Target, a type II toxin-antitoxin system RelE/ParE family toxin from a Planctomycetota bacterium: MTTAYRLTPKAREGFHRIAFYVEERFGREVAERVVTDLENGFELLARNPDIGHRREDLTPDERVLFWSVGPTLIAYRSNPEWLEVLFVERGDIDWERLLTERLD

Starting design, a 65-residue minibinder: ELEIYLEEPPDYNEKREIRDVLKENGIKSATIRYSDGELRVEREGDYFVFRLLNSDESSELKIKV

Backbone model:
């Protein structure tokens, strides 16, 4: 793999959960578009890691930034060698609990 | 039971294809092995459930049959 971003296992799980939820509800074509949009978002963040926003209400960790793609929120962290995608989830879940329990 | 070998963790399309192969062949479980991990897939009712093996964290993905 030579991409400038990597998904953690939890980010991959959340991303795929969203995709399969959309497939079940709206069909494969809609799910494939959601997948493409999210992948384009990861690549955008890899090229432009500073465009995300801090969410001090969700986490005190200043290294964690957030970016939305439609109703989906991406939590990520930039490292010198790659962009690390930490979580990919709907924006309306309990993010504070998620980050408190799962963020290292 | 089926064993599936990949180089990297399966992506969305690969998981969909795995679900389809299991469904079409009446296979109720599989293990997916790749370079840095493995997933267990089991049919539970109307879903195939994918779980990370050897992980302390909760990991469950349900894919509709």
């Amino acid at each position: 793999m030579t991409t400038a971003y990597r998904l953690t296992p939890k980010a991959r799980e959340g991303f795929h959960r969203i995709a399969f939820y959309v497939e079940e509800r709206f069909g494969r074509e809609v799910a494939e578009r959601v997948v493409t949009d999210l992948e384009n978002g990861f690549e955008l963040l890899a090229r432009n890691p500073d465009i995300g926003h801090r969410r001090e209400d969700l986490t005190p960790d200043e290294r964690v930034l957030f970016w939305s793609v439609g109703p989906t929120l991406i939590a990520y962290r930039s490292n010198p060698e790659w962009l690390e995608v930490l979580f990919v989830e709907r924006g309306d879940i309990d993010w504070e609990r998620l980050l408190t329990e799962r963020l290292d | 039971e089926l064993e599936i070998y990949l180089e990297e963790p399966p992506d969305y399309n690969e998981k969909r294809e795995i679900r389809d192969v299991l469904k079409e062949n009446g296979i109720k479980s599989a293990t997916i092995r790749y370079s840095d991990g493995e997933l267990r897939v089991e049919r539970e009712g109307d879903y195939f459930v994918f779980r990370l093996l050897n992980s302390d964290e909760s990991s469950e993905l349900k894919i509709k049959v």

The site is a helical face of the target, where His16 and Phe20 lie among charged residues such as Glu23, Arg28 and Glu32. The binder meets it mainly with its first helix and fifth strand. All structures here are computed, so every effect on binding is a prediction, not a measurement. Each candidate adds mutations to the working design, the best binder so far.

## Candidate 1

Binder Pro9, in a loop, rests against target Arg12, while helix residue Asn13 has no steady partner. How does binding shift with P9V and N13R?

Prediction: It shifts upward, and this becomes the working design. Val9 keeps the loop contact, and Arg13 forms salt bridges with target Glu32 and Glu39. Reaching this acidic patch probably helps, though neither mutation is tested alone.

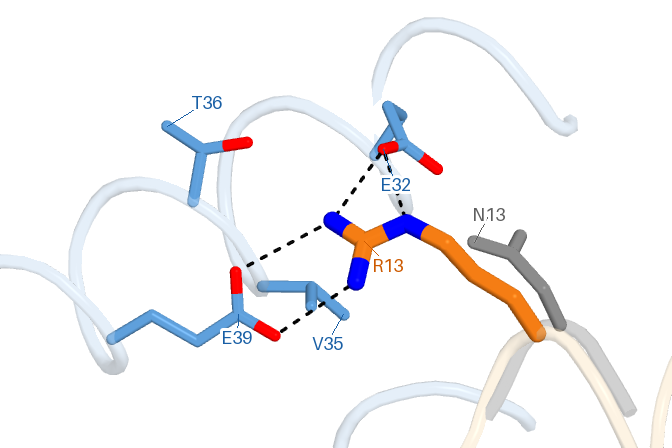
N13R near target Glu32 and Glu39, with the old side chain gray, the new one orange and target residues blue. Only one of the repeated predictions is pictured each time, with dashes for its possible hydrogen bonds; the text goes by what most predictions agree on, which may be fewer bonds.

## Candidate 2

Binder Tyr12, in the helix, lies against target Ala19, Phe20 and Val35 and hydrogen-bonds to His16 and Glu23. Strand residue Lys62 has no steady contact. Would you keep Y12K with K62E, or drop them?

Prediction: Drop them; modelled binding suffers greatly. No reliable bound arrangement emerges. Lysine is probably a poor substitute for a ring on this nonpolar patch.

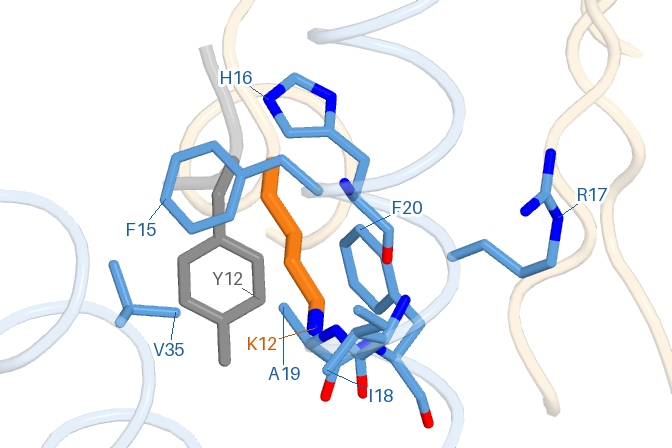
Y12K, laid onto the earlier pose, near target His16, Ala19, Phe20 and Val35.

## Candidate 3

Binder Arg19, in the helix, pairs with target Glu23 but sits near the like-charged Arg28. Strand residue Ile63 leans on target Phe20. Do R19N and I63M reduce affinity?

Prediction: Yes, computed affinity falls sharply. Asn19, short and neutral, finds no steady partner, and Met63 only grazes target Phe20. Either loss could be responsible.

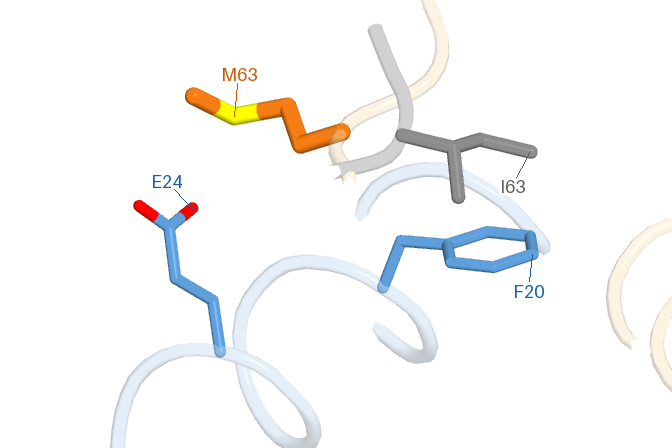
I63M near target Phe20 and Glu24.

## Candidate 4

Binder Lys15, in the helix, hydrogen-bonds to target His16 and lies along it and Phe20. Binder Arg19 pairs with target Glu23. Comment on whether K15Y with R19K favours binding.

Prediction: The pair disfavours binding in the model. Tyr15 touches the same residues without the hydrogen bond. Lys19 loses the salt bridge yet stays near target Arg28, apparently keeping the repulsion without the reward.

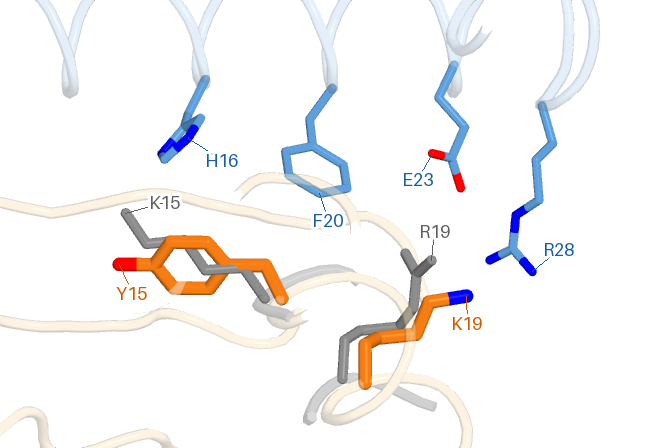
K15Y and R19K near target His16, Phe20, Glu23 and Arg28.

## Candidate 5

Binder Arg13 bridges target Glu32 and Glu39, and strand residue Leu61 nestles against target His16, Arg17 and Phe20. Would R13S with L61F be a gain or a loss?

Prediction: A large computed loss, with no dependable placement of the binder. Serine cannot form the salt bridges, and phenylalanine may crowd the strand.

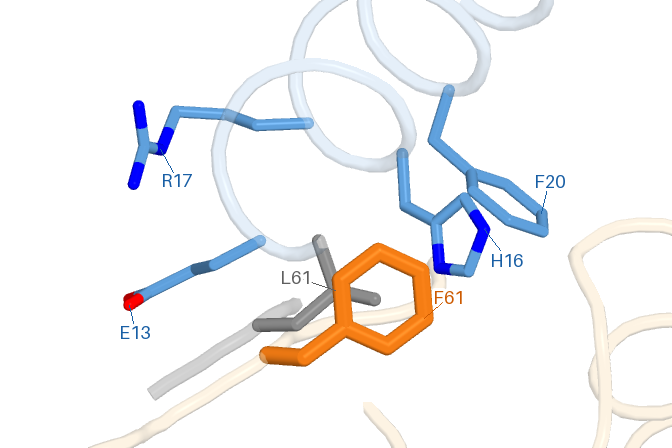
L61F near target Glu13, His16, Arg17 and Phe20.

## Candidate 6

On the binder's strand, Ser59 brushes target Glu13, and Leu61 meets target His16, Arg17 and Phe20. True or false: S59K with L61Q strengthens binding.

Prediction: False; predicted binding is much weaker. Lys59 has no steady partner. Gln61 still touches target His16 and hydrogen-bonds to the backbone of Glu13, but leaves Arg17 and Phe20. These contacts do not settle which mutation is costly.

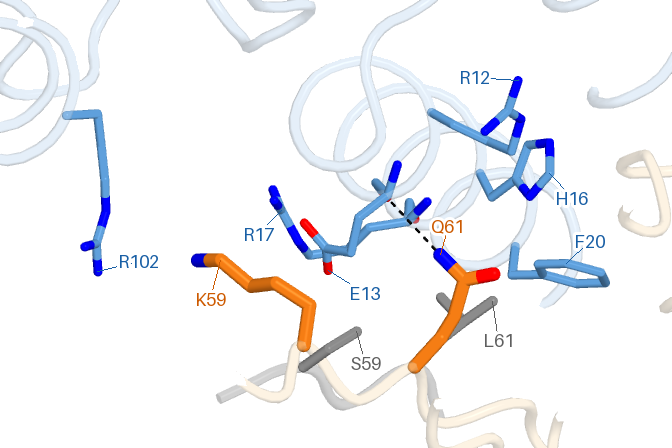
L61Q and S59K near target Glu13, His16, Arg17 and Phe20.

## Candidate 7

Binder Arg13 pairs with target Glu32 and Glu39, and binder Ile63 touches target Phe20. What shift, if any, follows R13Y and I63L?

Prediction: Modelled binding shifts far downward, and the binder's position becomes uncertain. An uncharged ring probably suits the glutamates poorly, though Leu63 may contribute.

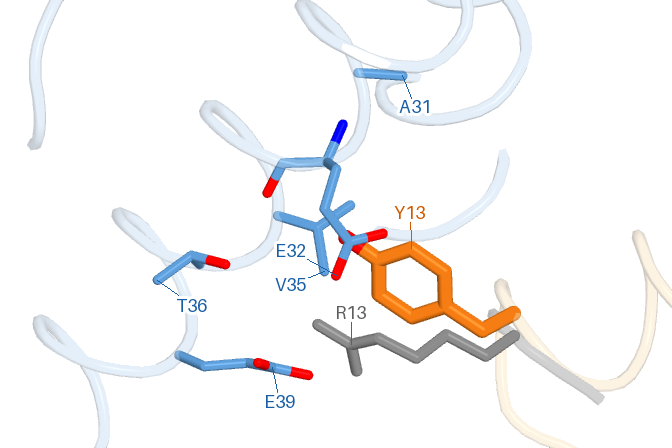
R13Y, laid onto the earlier pose, near target Glu32, Val35 and Glu39.

## Candidate 8

Binder Asn25, in the helix, has no steady contact, while Leu61 sits against target His16, Arg17 and Phe20. Keep or drop N25R with L61N?

Prediction: Keep them; computed binding improves, giving a new working design. Arg25 finds no partner either. Asn61 touches target Glu13 and hydrogen-bonds to its backbone, while binder Leu52 now reaches target Pro9. Position 61 apparently need not be hydrophobic, but Gln61 makes that bond too, so the bond alone cannot explain the gain.

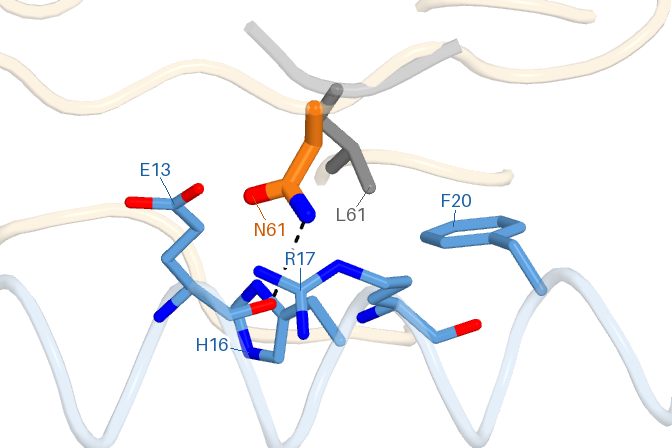
L61N near target Glu13, His16, Arg17 and Phe20.

## Candidate 9

In the binder's loops, Asp11 skims target His16 and Glu57 lies against target Lys10. Do D11T and E57I lower affinity?

Prediction: Yes, expected affinity drops steeply, and no trustworthy complex emerges. Both mutations remove a negative charge, which may matter most beside the target's lysine.

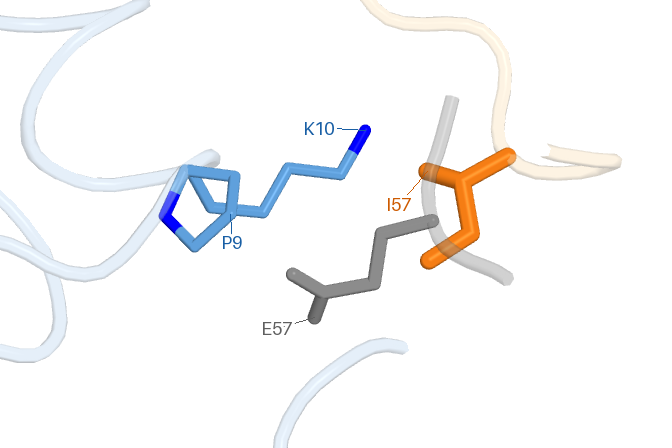
E57I, laid onto the earlier pose, near target Pro9 and Lys10.

## Candidate 10

In the binder's helix, Arg13 pairs with target Glu32 and Glu39, and Asp20 with target Arg28. Comment on how R13Y with D20R affects binding.

Prediction: The pair strongly disfavours binding in the model, which cannot place the binder reliably. Tyr13 gives up the positive charge, and Arg20 would probably face a like charge on the target.

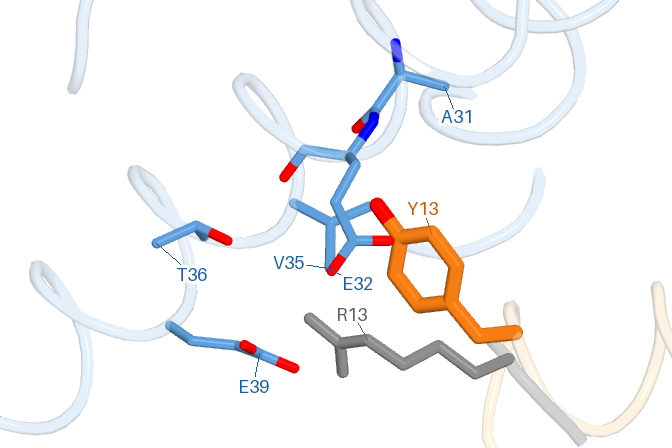
R13Y, laid onto the earlier pose, beside target Glu32, Thr36 and Glu39.

## Candidate 11

Binder Tyr12 covers target Ala19, Phe20 and Val35, with hydrogen bonds to His16 and Glu23. Binder Ile63 also meets target Phe20. Are Y12W and I63L a gain or a loss?

Prediction: A large predicted loss. Leu63 keeps its contact. Trp12 spreads onto target Ala31 and Glu32 but loses the bond to Glu23, and binder Arg13 parts from target Glu39. The bigger ring may disturb its neighbours, despite new salt bridges elsewhere.

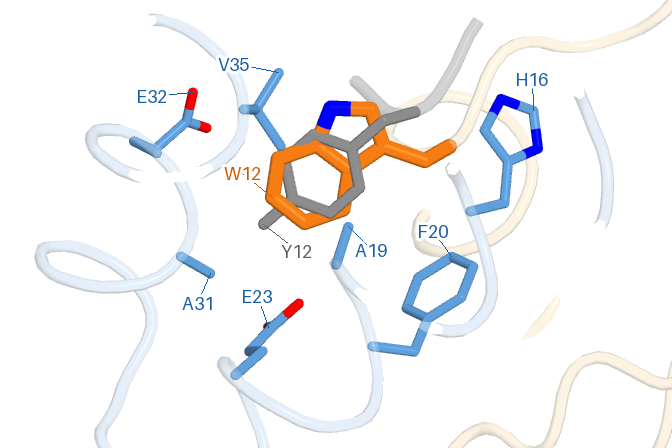
Y12W near target Phe20, Glu23, Ala31, Glu32 and Val35.

## Candidate 12

Binder Asp11 lightly touches target His16, and binder Arg13 bridges target Glu32 and Glu39. True or false: D11S with R13K strengthens binding.

Prediction: False; computed binding weakens greatly. Ser11 keeps the faint contact, but Lys13 holds neither glutamate. Charge alone seems insufficient here, perhaps because arginine's broad, longer tip is needed to span both.

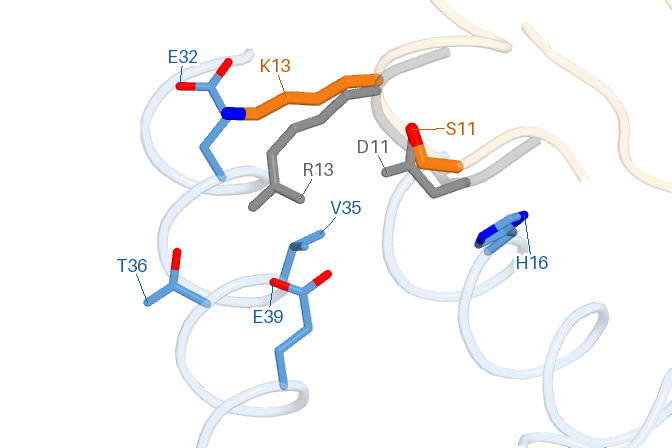
R13K and D11S near target His16, Glu32 and Glu39.

## Candidate 13

Binder Asp11 grazes target His16, while binder Lys15 hydrogen-bonds to that histidine and touches Phe20. Which way does binding shift with D11F and K15R?

Prediction: Far downward in the model, with no credible bound arrangement. Added bulk may crowd target His16. Alternatively, since every replacement of binder Asp11 accompanies a loss, it may matter more than its contact suggests.

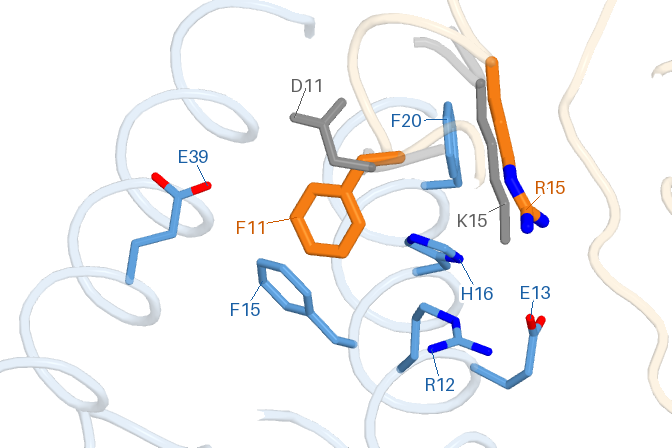
K15R and D11F near target Glu13, His16 and Phe20.

## Candidate 14

Binder Leu52, on the fourth strand, rests on target Pro9, and binder Ile63 on target Phe20. Would you keep L52N with I63L?

Prediction: Drop them; expected binding suffers badly. Polar Asn52 loses the proline, while Leu63 touches target Phe20 and Glu23. Binder Tyr12 and Lys15 lose their hydrogen bonds to target His16, suggesting a costly repositioning.

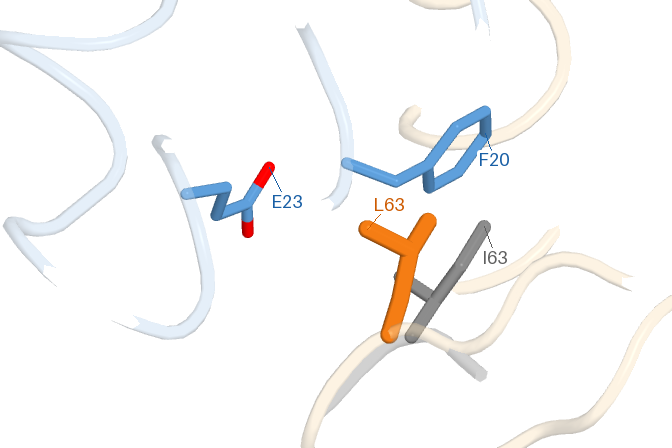
I63L near target Phe20 and Glu23, with the old binder laid onto the new pose.

## Candidate 15

Binder Arg13 engages target Glu32 and Glu39, and binder Ile63 adjoins target Phe20. Do R13F and I63L reduce affinity?

Prediction: Yes, modelled affinity falls sharply, leaving the binder's placement unresolved. Phenylalanine offers the glutamates no charge. Both losing Arg13 and introducing Leu63 accompany losses elsewhere, so the blame may be shared.

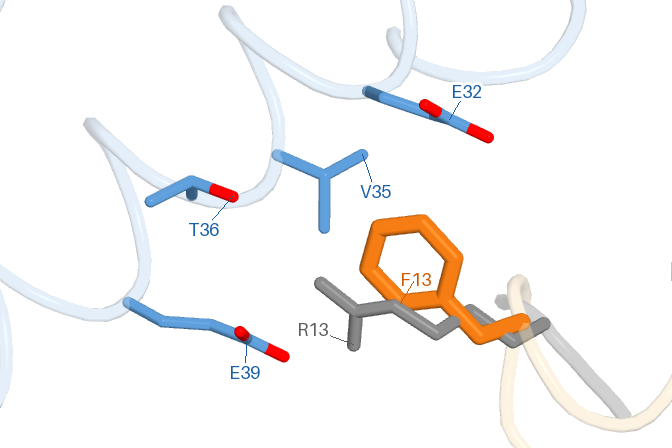
R13F near target Glu32, Val35, Thr36 and Glu39.

## Candidate 16

On the binder's strand, Ser59 just reaches target Pro9 and Glu13, and Ile63 contacts target Phe20. Comment on whether S59H with I63V favours binding.

Prediction: The pair favours binding in the model and joins the working design. His59 lies against target Pro9 and Lys10 and hydrogen-bonds to Glu13, while Val63 retains Phe20. Binder Glu57 gains a salt bridge to target Lys10. The ring plausibly fills space that serine leaves open, though valine may also help.

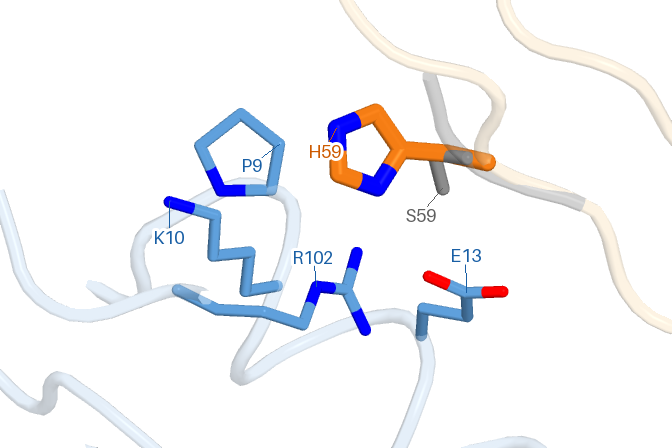
S59H near target Pro9, Lys10, Glu13 and Arg102.

## Candidate 17

Binder Lys15 hydrogen-bonds to target His16 and flanks Phe20, while strand residue Lys64 touches target Glu24. Would K15M with K64Y be a gain or a loss?

Prediction: A large computed loss. Both new side chains touch the same partners, but Met15 lacks the hydrogen bond, and binder His59 loses its bond to target Glu13. Removing positive charges near an acidic surface probably hurts too.

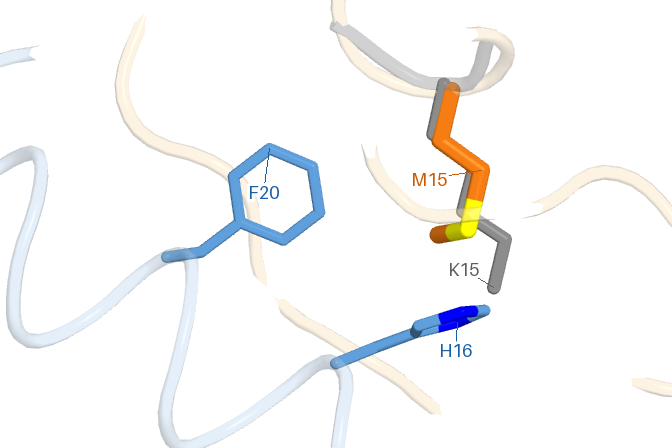
K15M near target His16 and Phe20.

## What the target wants

The best design is candidate 16, carrying P9V, N13R, N25R, S59H, L61N and I63V. It is predicted to bind far better than the start, with a confidently modelled interface.

Final sequence: ELEIYLEEVPDYREKREIRDVLKERGIKSATIRYSDGELRVEREGDYFVFRLLNSDESHENKVKV

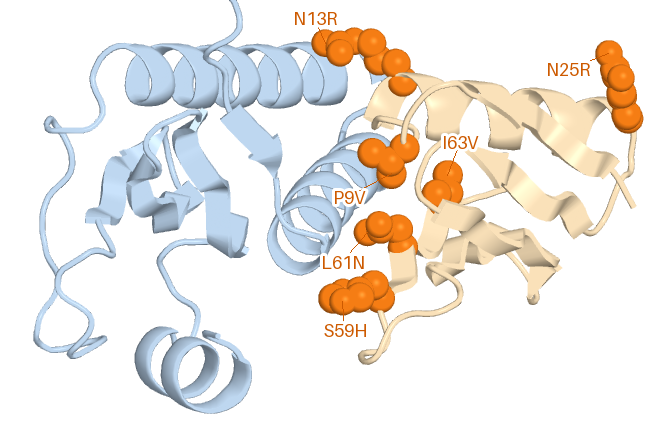
The final complex, target pale blue and binder pale orange, with side chains that differ from the start as orange spheres.

Because the mutations come in pairs, individual preferences remain inferences. On the binder's helix, the predictions favour Tyr12 over the patch around target Phe20, Arg13 between target Glu32 and Glu39, and Lys15 bonded to target His16. Binder Arg16 and Arg19 answer target Glu32 and Glu23, while binder Asp20 answers target Arg28.

On the binder's strands and adjoining loop, they favour nonpolar Leu52 against target Pro9, acidic Glu57 beside target Lys10, His59 and a small polar Asn61 bonded to target Glu13, a β-branched Val63 on target Phe20, and Lys64 near target Glu24.

They discourage replacing binder Asp11, Tyr12, Arg13, Lys15 or Arg19, even with similar residues, and putting leucine or methionine at binder position 63. Larger side chains that sacrifice hydrogen bonds or salt bridges are best avoided.